The site on this Actinomycetes KTSC domain-containing protein posed a problem of mixed chemistry. Along one short, largely helical stretch, greasy side chains lay beside a histidine and a glutamate, so an antibody Fv had to cover nonpolar surface without stranding polar groups away from water. All structures and binding outcomes described here came from computation, not measurement.

Target: MNMTPVTSDNVRAVGYDHGTQVLRVTFRSGGTYDYYNVPVHLFEVMLLPHPWRRVGRQIKAHRYSRVAA

Starting binder: VH: QVQLVQSGAEVKKPGASVKVSCKASGYTFTFYSINWVRQAPRQGLEWMGMIMPKLNFIRYAQKFKDRVTMTRDTSTSTVYMELSSLRSEDTAVYYCARFNLLTDDNYGLAYWGQGTLVTVSS VL: DIVMTQTPLSLSVTPGQPASISCRSSESLVYPGYGSLLYWYLHKPGQPPQLLIYLVSNRYSGVPDRFSGSGSGTDFTLKISRVEAEDVGVYYCMQALLLPYTFGGGTKVEIK

The predicted pose of the binder on its target:
């Protein structure tokens, strides 16, 4: 999964796997999380500046797991 | 204001390829996906695929995946859709459209190009 | 793929009379925080599709208030309270929850 840096105080980078519908988020505080069943257009919003303010609540409502470092 | 301006009509023979352009203006080109939708005569609207220009992230409808190629040029704010191995059934008007889904601006496909008629005939 | 089933296939309406168009999805279109990702378009000959209703029930800018949308989950309706000559064309519902985005088969509205 390719990770793309984003302009954000909270998020360092984001990636998306369409085949599995997994959004991967690496936070500036540390930690990388996979969010499941995320529609692709929310990945598109994650590429905008300050994306966590825009859709963070919606994304946090998904099932997720921590990616081992 | 958001504008999507497409290249002109084309006439092609079966087996040829066509490349339709869609030039975007009035917004930050790399922030939004461009989607391609077509309508054949007497048929409905059919989504063909999308491109997110920032990453060159591309998805095609399964029906077209072996024949369609979408590309972009960020320096000219332009996306391209190329359809190869044309058949008479590919005669249609081809549209580009920008997708929006934000908390305060969640219109989906609200901004459309004017359409490009592609005619495939022997 | 999410299948969108639209009925009727066509309507012939006396000017000033109401029209109602049904759209049913094969899966729920609900996404938390946005509601149902369901859109209505009017496609007139020689023009690109125009957005009428976004997120089930919200009229897009410039759309007359005689157009209204309702529904939830899998069952949706577009109503035109008084059909006018300018409303002639083909109406489509579309889902934007999952790729591929899919349209209903269309409903042709004509004036008789």
């Amino acid at each position: 999964m390719n990770m793309t840096p984003v302009t954000s105080d909270n998020v360092r980078a984001v990636g998306y796997d369409h085949g599995t519908q997994v959004l991967r988020v690496t936070f500036r505080s540390g930690g990388t999380y996979d969010y499941y069943n995320v529609p692709v257009h929310l990945f598109e919003v994650m590429l905008l500046p300050h994306p966590w303010r825009r859709v963070g609540r919606q994304i946090k409502a998904h099932r997720y797991s921590r990616v081992a470092a | 204001q958001v504008q999507l301006v497409q290249s002109g009509a084309e006439v092609k023979k079966p087996g040829a390829s066509v490349k339709v352009s869609c030039k975007a203006s009035g917004y930050t080109f790399t922030f939004y996906s461009i989607n391609w939708v077509r309508q054949a005569p007497r048929q409905g609207l059919e989504w063909m695929g999308m491109i997110m220009p920032k990453l060159n992230f591309i998805r095609y409808a399964q029906k077209f995946k072996d024949r369609v190629t979408m590309t972009r040029d960020t320096s000219t704010s332009t996306v391209y859709m190329e359809l190869s191995s044309l058949r008479s059934e590919d005669t249609a008007v081809y549209y580009c459209a920008r997708f929006n889904l934000l908390t305060d601006d969640n219109y989906g496909l609200a901004y459309w190009g004017q359409g490009t008629l592609v005619t495939v005939s022997s | 793929d999410i299948v969108m089933t639209q009925t009727p296939l066509s309507l012939s309406v006396t000017p000033g009379q109401p029209a109602s168009i049904s759209c049913r999805s094969s899966e729920s279109l609900v996404y938390p925080g946005y509601g149902s990702l369901l859109y209505w378009y009017l496609h007139k000959p020689g023009q690109p599709p125009q957005l009428l209703i976004y997120l089930v029930s919200n009229r897009y800018s410039g759309v007359p208030d005689r157009f209204s949308g309702s529904g939830s989950g899998t069952d949706f309706t577009l109503k035109i309270s008084r059909v006018e000559a300018e409303d002639v064309g083909v109406y489509y519902c579309m889902q934007a929850l999952l790729l591929p985005y899919t349209f209903g088969g269309g409903t042709k509205v004509e004036i008789k």

Binder residues are labelled heavy or light and numbered sequentially along each chain, not by an antibody scheme. Each mutant was built on and compared with the incumbent, the best design so far.

## Heavy F57Y

The binder carrying heavy F57Y was predicted to underperform the incumbent. In CDR-H2, the phenylalanine had rested against target Y16, V40 and F43. The mutant could not be placed reliably, but a hydroxyl may have been costly to bury among those nonpolar neighbours.

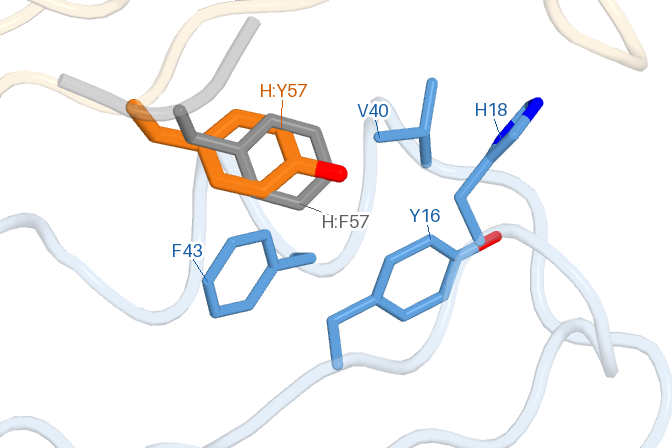
Heavy F57Y is shown with target Y16, H18, V40 and F43, with the old side chain gray, the new one orange and the target residues blue. Only one of the repeated predictions is pictured each time, with dashes for its possible hydrogen bonds; the text goes by what most predictions agree on, which may be fewer bonds.

## Light Y34L and A96T

With light Y34L and A96T, the complex was predicted to form far more readily, and both mutations were carried forward. In CDR-L1, position 34 traded contact with target L42 for Q58. In CDR-L3, alanine had only grazed target H41, whereas threonine hydrogen-bonded to it through both backbone and side chain. Heavy L101 also shifted from target H41 to E44 and V45. Satisfying the histidine plausibly helped, although neither mutation was tested alone.

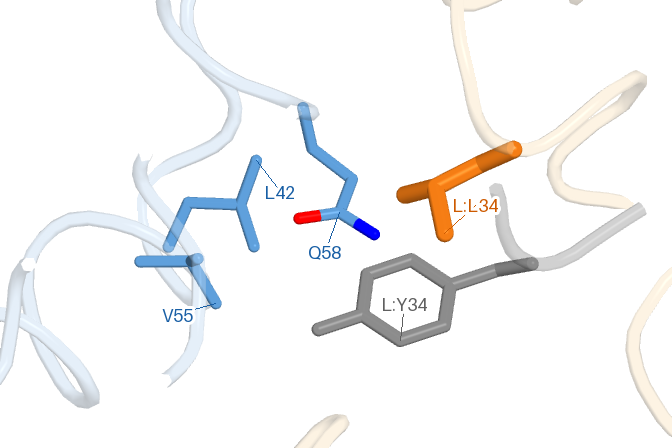
Light Y34L is shown with target L42, V55 and Q58.

## Heavy L102Y and light L34Y

With heavy L102Y and light L34Y, the modelled hold on the target loosened greatly. Heavy L102, in CDR-H3, had nestled against target L42, V55 and Q58, while tyrosine lay against L48 and R54 instead. The restored light tyrosine only brushed target L42, V55 and Q58. Bulky rings may have fitted this patch less well than leucines.

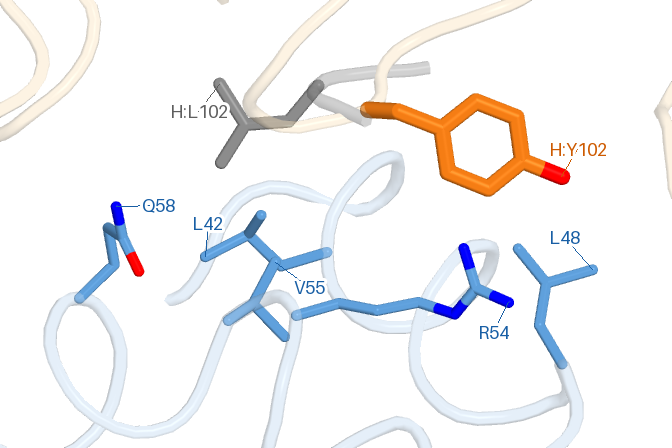
Heavy L102Y is shown with target L42, L48, R54, V55 and Q58.

## Heavy F31H and L55Q

Taking on heavy F31H and L55Q brought a predicted loss of binding. The CDR-H1 histidine kept contact with target L48, but the CDR-H2 glutamine gave up target F43, retaining only L47. Heavy K54 also lost its hydrogen bond to the target L47 backbone. A polar amide probably suited this greasy spot poorly, though the histidine may have shared the blame.

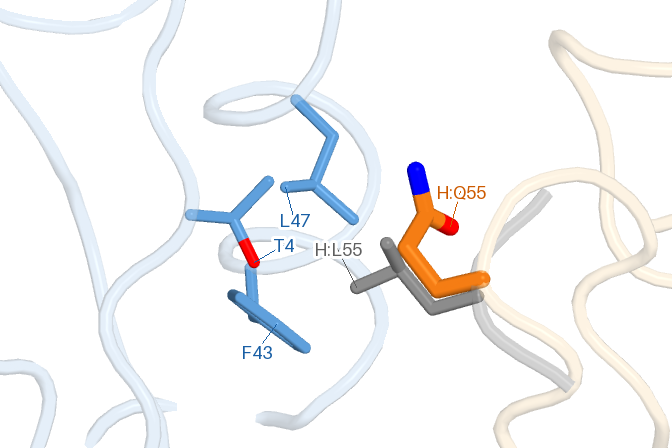
Heavy L55Q is shown with target T4, F43 and L47.

## Heavy R59E

Heavy R59E was predicted to leave the binder far less able to bind. The CDR-H2 arginine had leaned on target H18, and glutamate kept that contact while adding a hydrogen bond. These contacts did not explain the loss. Reversing the charge may have mattered, and a new hydrogen bond need not repay the cost of stripping water from a carboxylate.

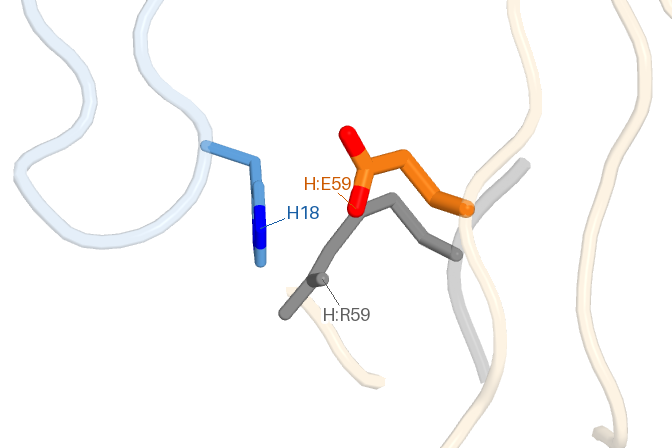
Heavy R59E is shown with target H18.

## Light L99F

The binder carrying light L99F fell far short of the incumbent in predicted binding. The CDR-L3 leucine had sat against target V40. No dependable arrangement emerged for the mutant, so crowding by the larger, rigid ring remained a conjecture.

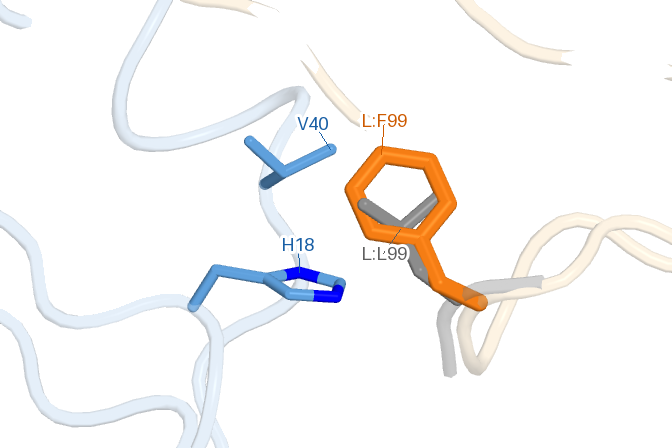
Light L99F is shown with target H18 and V40.

## Heavy S33A and F99L

After heavy S33A and F99L, the complex was expected to form far less readily. The CDR-H1 serine had hydrogen-bonded to target E44 through backbone and side chain, and the CDR-H3 phenylalanine had covered target H41. The mutant's geometry was uncertain, and removing either the hydroxyl or the ring could have been responsible.

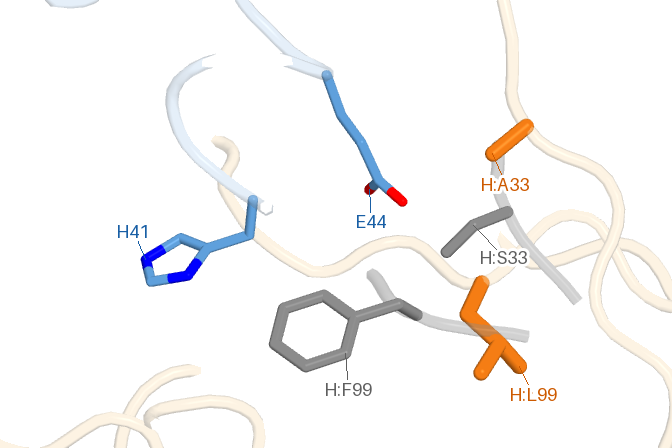
Heavy S33A and F99L are shown with target H41 and E44.

## Heavy F99R and light L37V

With heavy F99R and light L37V, the computed grip slackened sharply. Heavy F99 had met target H41, and light L37, in CDR-L1, had met target P39. Neither replacement could be located with confidence. A buried charge may have been costly, or valine too short to reach its partner.

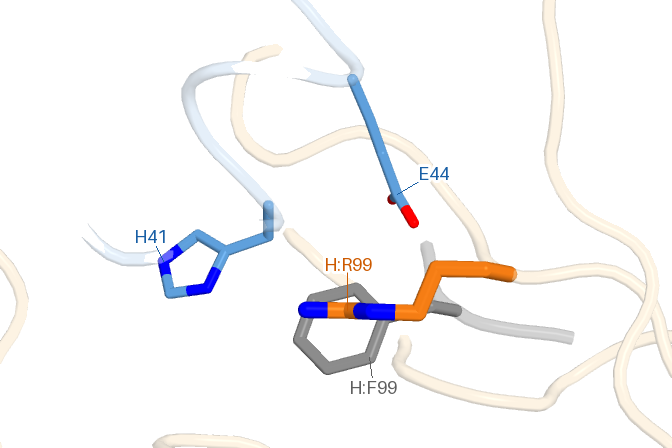
Heavy F99R is shown with target H41 and E44.

## Heavy F31Y

Heavy F31Y produced essentially no change in predicted binding, and the incumbent stayed. Tyrosine preserved the ring's contact with target L48 and also reached P49. This position apparently tolerated a hydroxyl without profiting from it.

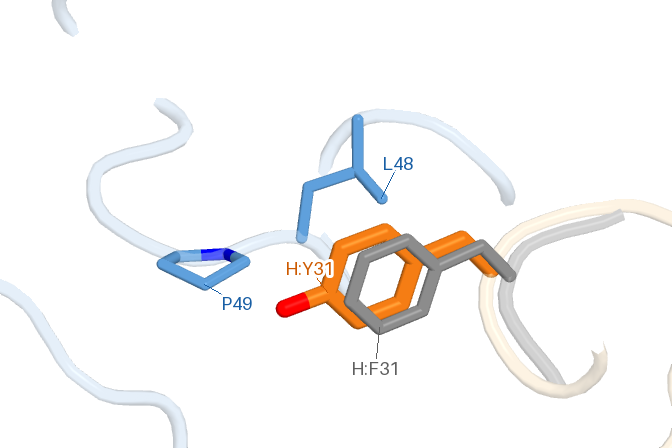
Heavy F31Y is shown with target L48 and P49.

## Heavy M52L

Heavy M52L was predicted to leave the binder about as able to bind, and was not kept. The CDR-H2 methionine had pressed against target F43, E44 and L47, whereas leucine merely skimmed E44 and L47. Nonpolar character may have mattered more here than close packing.

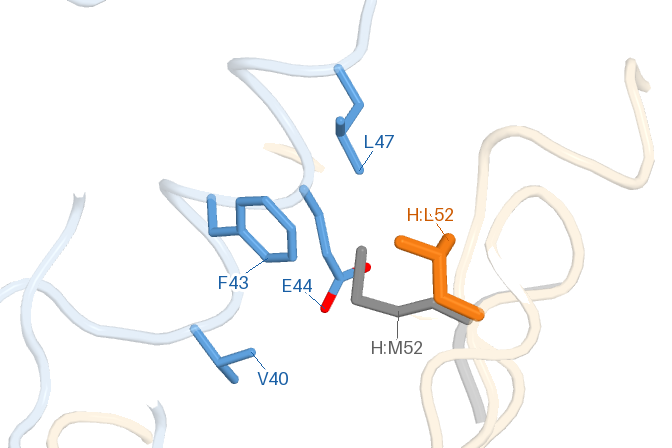
Heavy M52L is shown with target V40, F43, E44 and L47.

## Light Y31K

The binder carrying light Y31K was predicted to underperform the incumbent by a wide margin. The CDR-L1 tyrosine had spanned target P39, L42, Q58 and H62. The mutant gave no trustworthy structure, but a long, positively charged side chain may have been hard to accommodate there.

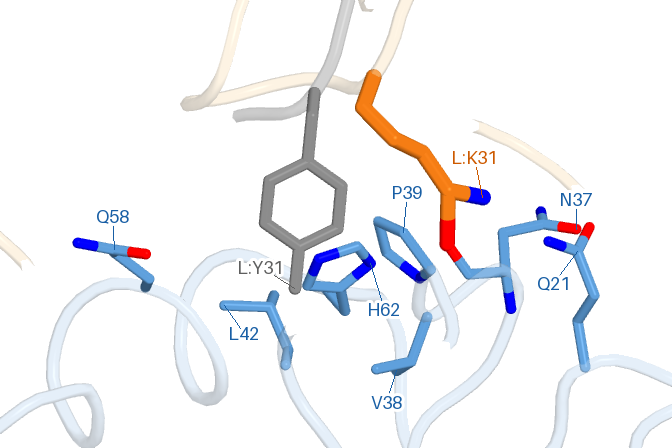
Light Y31K is shown with target Q21, N37, V38, P39, L42, Q58 and H62.

## Heavy L55I and F99G

Given heavy L55I and F99G, the complex was predicted to form much less readily. Isoleucine retained target F43 and L47 and added T4. Glycine lost the ring's contact with target H41, and heavy L102 came away from target V55 and Q58. Suspicion fell on glycine, which can leave a cavity and make a loop more flexible, although this pair alone could not establish that.

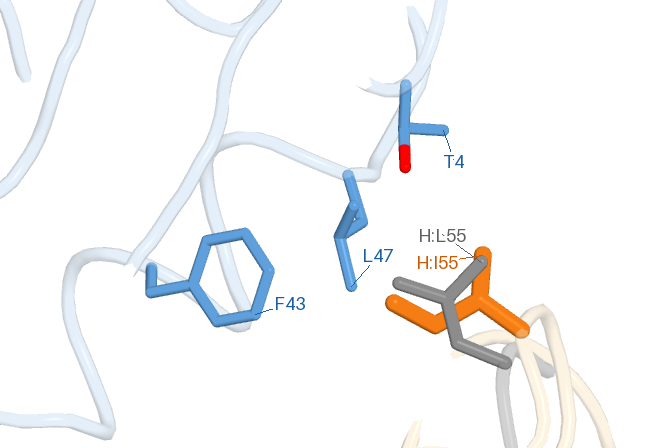
Heavy L55I is shown with target T4, F43 and L47.

## Light Y101W

With light Y101W, the predicted hold weakened greatly. The CDR-L3 tyrosine had lightly touched target V40 and H41. Tryptophan settled more fully against V40, but light T96 lost its backbone hydrogen bond to target H41, and light P32 left target A61. The larger ring may have gained its contact by disturbing others.

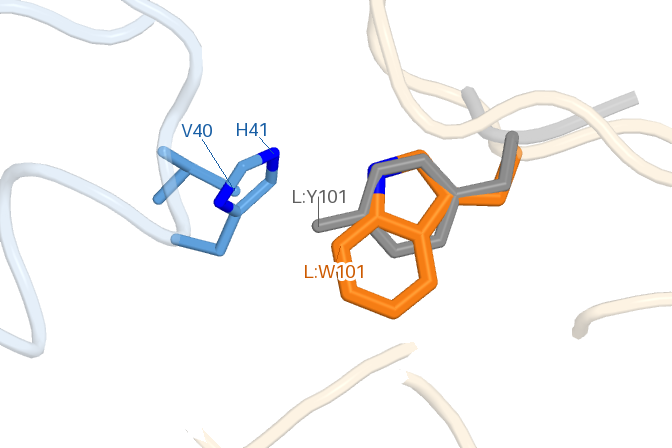
Light Y101W is shown with target V40 and H41.

## Heavy L102N

Heavy L102N resulted in a large predicted loss of binding. Asparagine abandoned target L42, V55 and Q58 for V45, and heavy F57 lost target Y16. Like the earlier tyrosine, it failed to occupy leucine's patch, suggesting a preference for an aliphatic side chain.

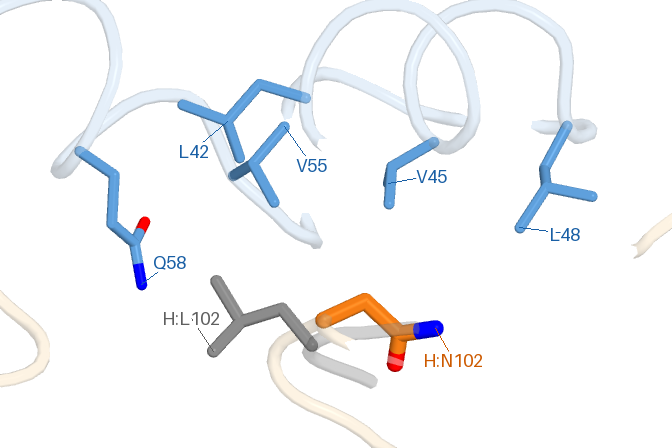
Heavy L102N is shown with target L42, V45, L48, V55 and Q58.

## Heavy L55I

Heavy L55I alone was predicted to leave the binder better able to bind, and this mutant became the incumbent. Both isomers touched target F43 and L47, so the contacts did not explain the gain, though isoleucine's branching may have fitted better. The result pointed to heavy F99G as the liability in the earlier pair. Heavy M52 lost target L47 here, as in several poorer mutants, suggesting that contact was dispensable.

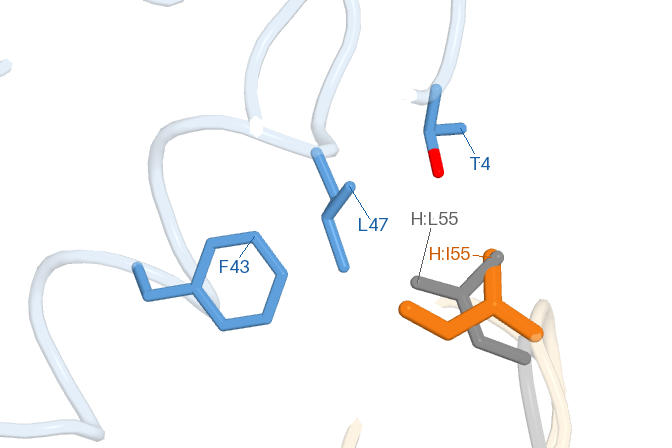
Heavy L55I is shown with target T4, F43 and L47.

## Heavy M52D

After heavy M52D, the complex was expected to form far less readily. Methionine had lain against target F43 and E44, and the aspartate's placement was unresolved. A carboxylate would probably repel E44 and be costly to bury, consistent with neutral leucine having been tolerated.

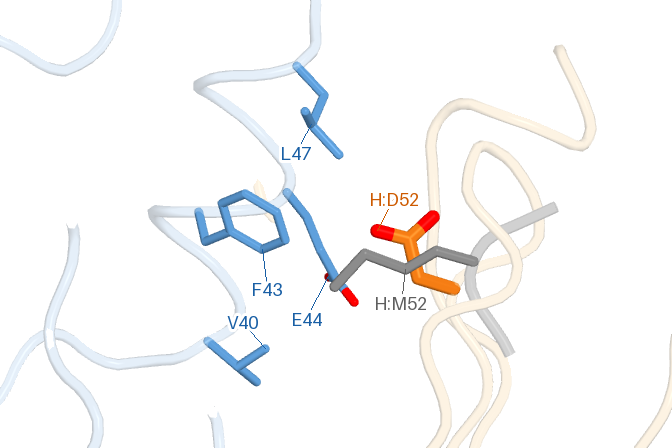
Heavy M52D is shown with target V40, F43, E44 and L47.

## Light Y31S

With light Y31S, the modelled hold tightened greatly, and the mutation was kept. In the incumbent, tyrosine had contacted target P39, L42 and H62. Serine scarcely reached P39 and H62, while light L37 gained contact with target H41. A small, neutral residue may have let the loop settle more favourably than either bulky tyrosine or charged lysine allowed.

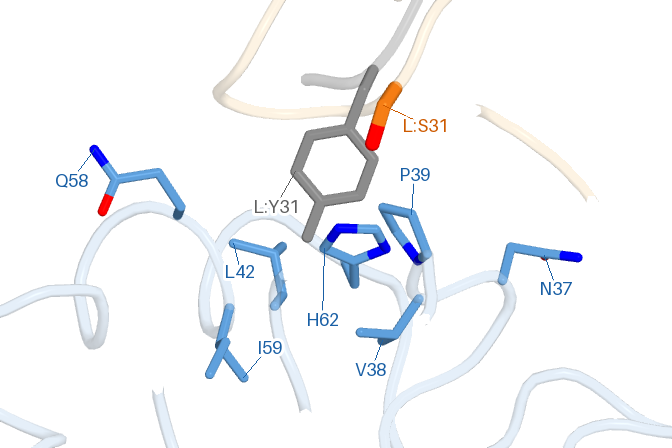
Light Y31S is shown with target N37, V38, P39, L42, Q58, I59 and H62.

## The resulting design

The best design carried heavy L55I and light Y31S, Y34L and A96T. It was predicted to bind far better than the start, with a confidently modelled interface.

Final binder: VH: QVQLVQSGAEVKKPGASVKVSCKASGYTFTFYSINWVRQAPRQGLEWMGMIMPKINFIRYAQKFKDRVTMTRDTSTSTVYMELSSLRSEDTAVYYCARFNLLTDDNYGLAYWGQGTLVTVSS VL: DIVMTQTPLSLSVTPGQPASISCRSSESLVSPGLGSLLYWYLHKPGQPPQLLIYLVSNRYSGVPDRFSGSGSGTDFTLKISRVEAEDVGVYYCMQTLLLPYTFGGGTKVEIK

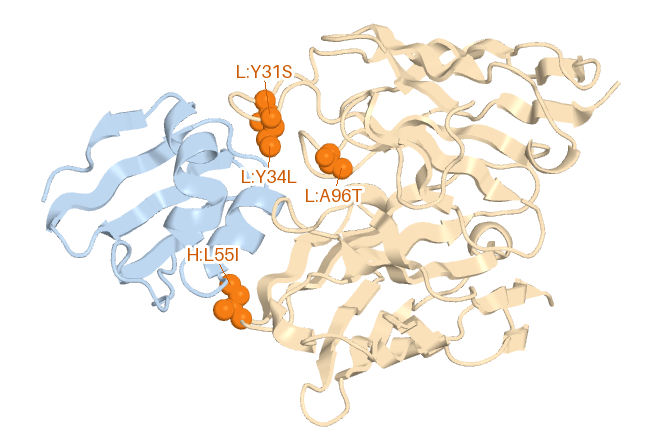
The whole final complex is shown with the target pale blue, the binder pale orange and the side chains that differ from the start as orange spheres.

The predictions favoured nonpolar cover for the target's greasy surface: isoleucine at heavy 55 and phenylalanine at heavy 57 around target F43, leucine at light 99 on target V40, and leucine at heavy 102 by target V55. Heavy 52 accepted methionine or leucine, and heavy 31 phenylalanine or tyrosine. Light 31 did best with a small, neutral serine.

On the less direct evidence of paired mutations, they also favoured leucine at light 34 and suitable partners for the polar residues: heavy S33 hydrogen-bonding to target E44, and light T96 hydrogen-bonding to target H41, with the ring of heavy F99 against that histidine.

The changes to avoid were acids at heavy 52 or 59, lysine at light 31, added polarity at heavy 57 or 102, and extra bulk at light 99 or 101, even where the newcomer made a contact of its own.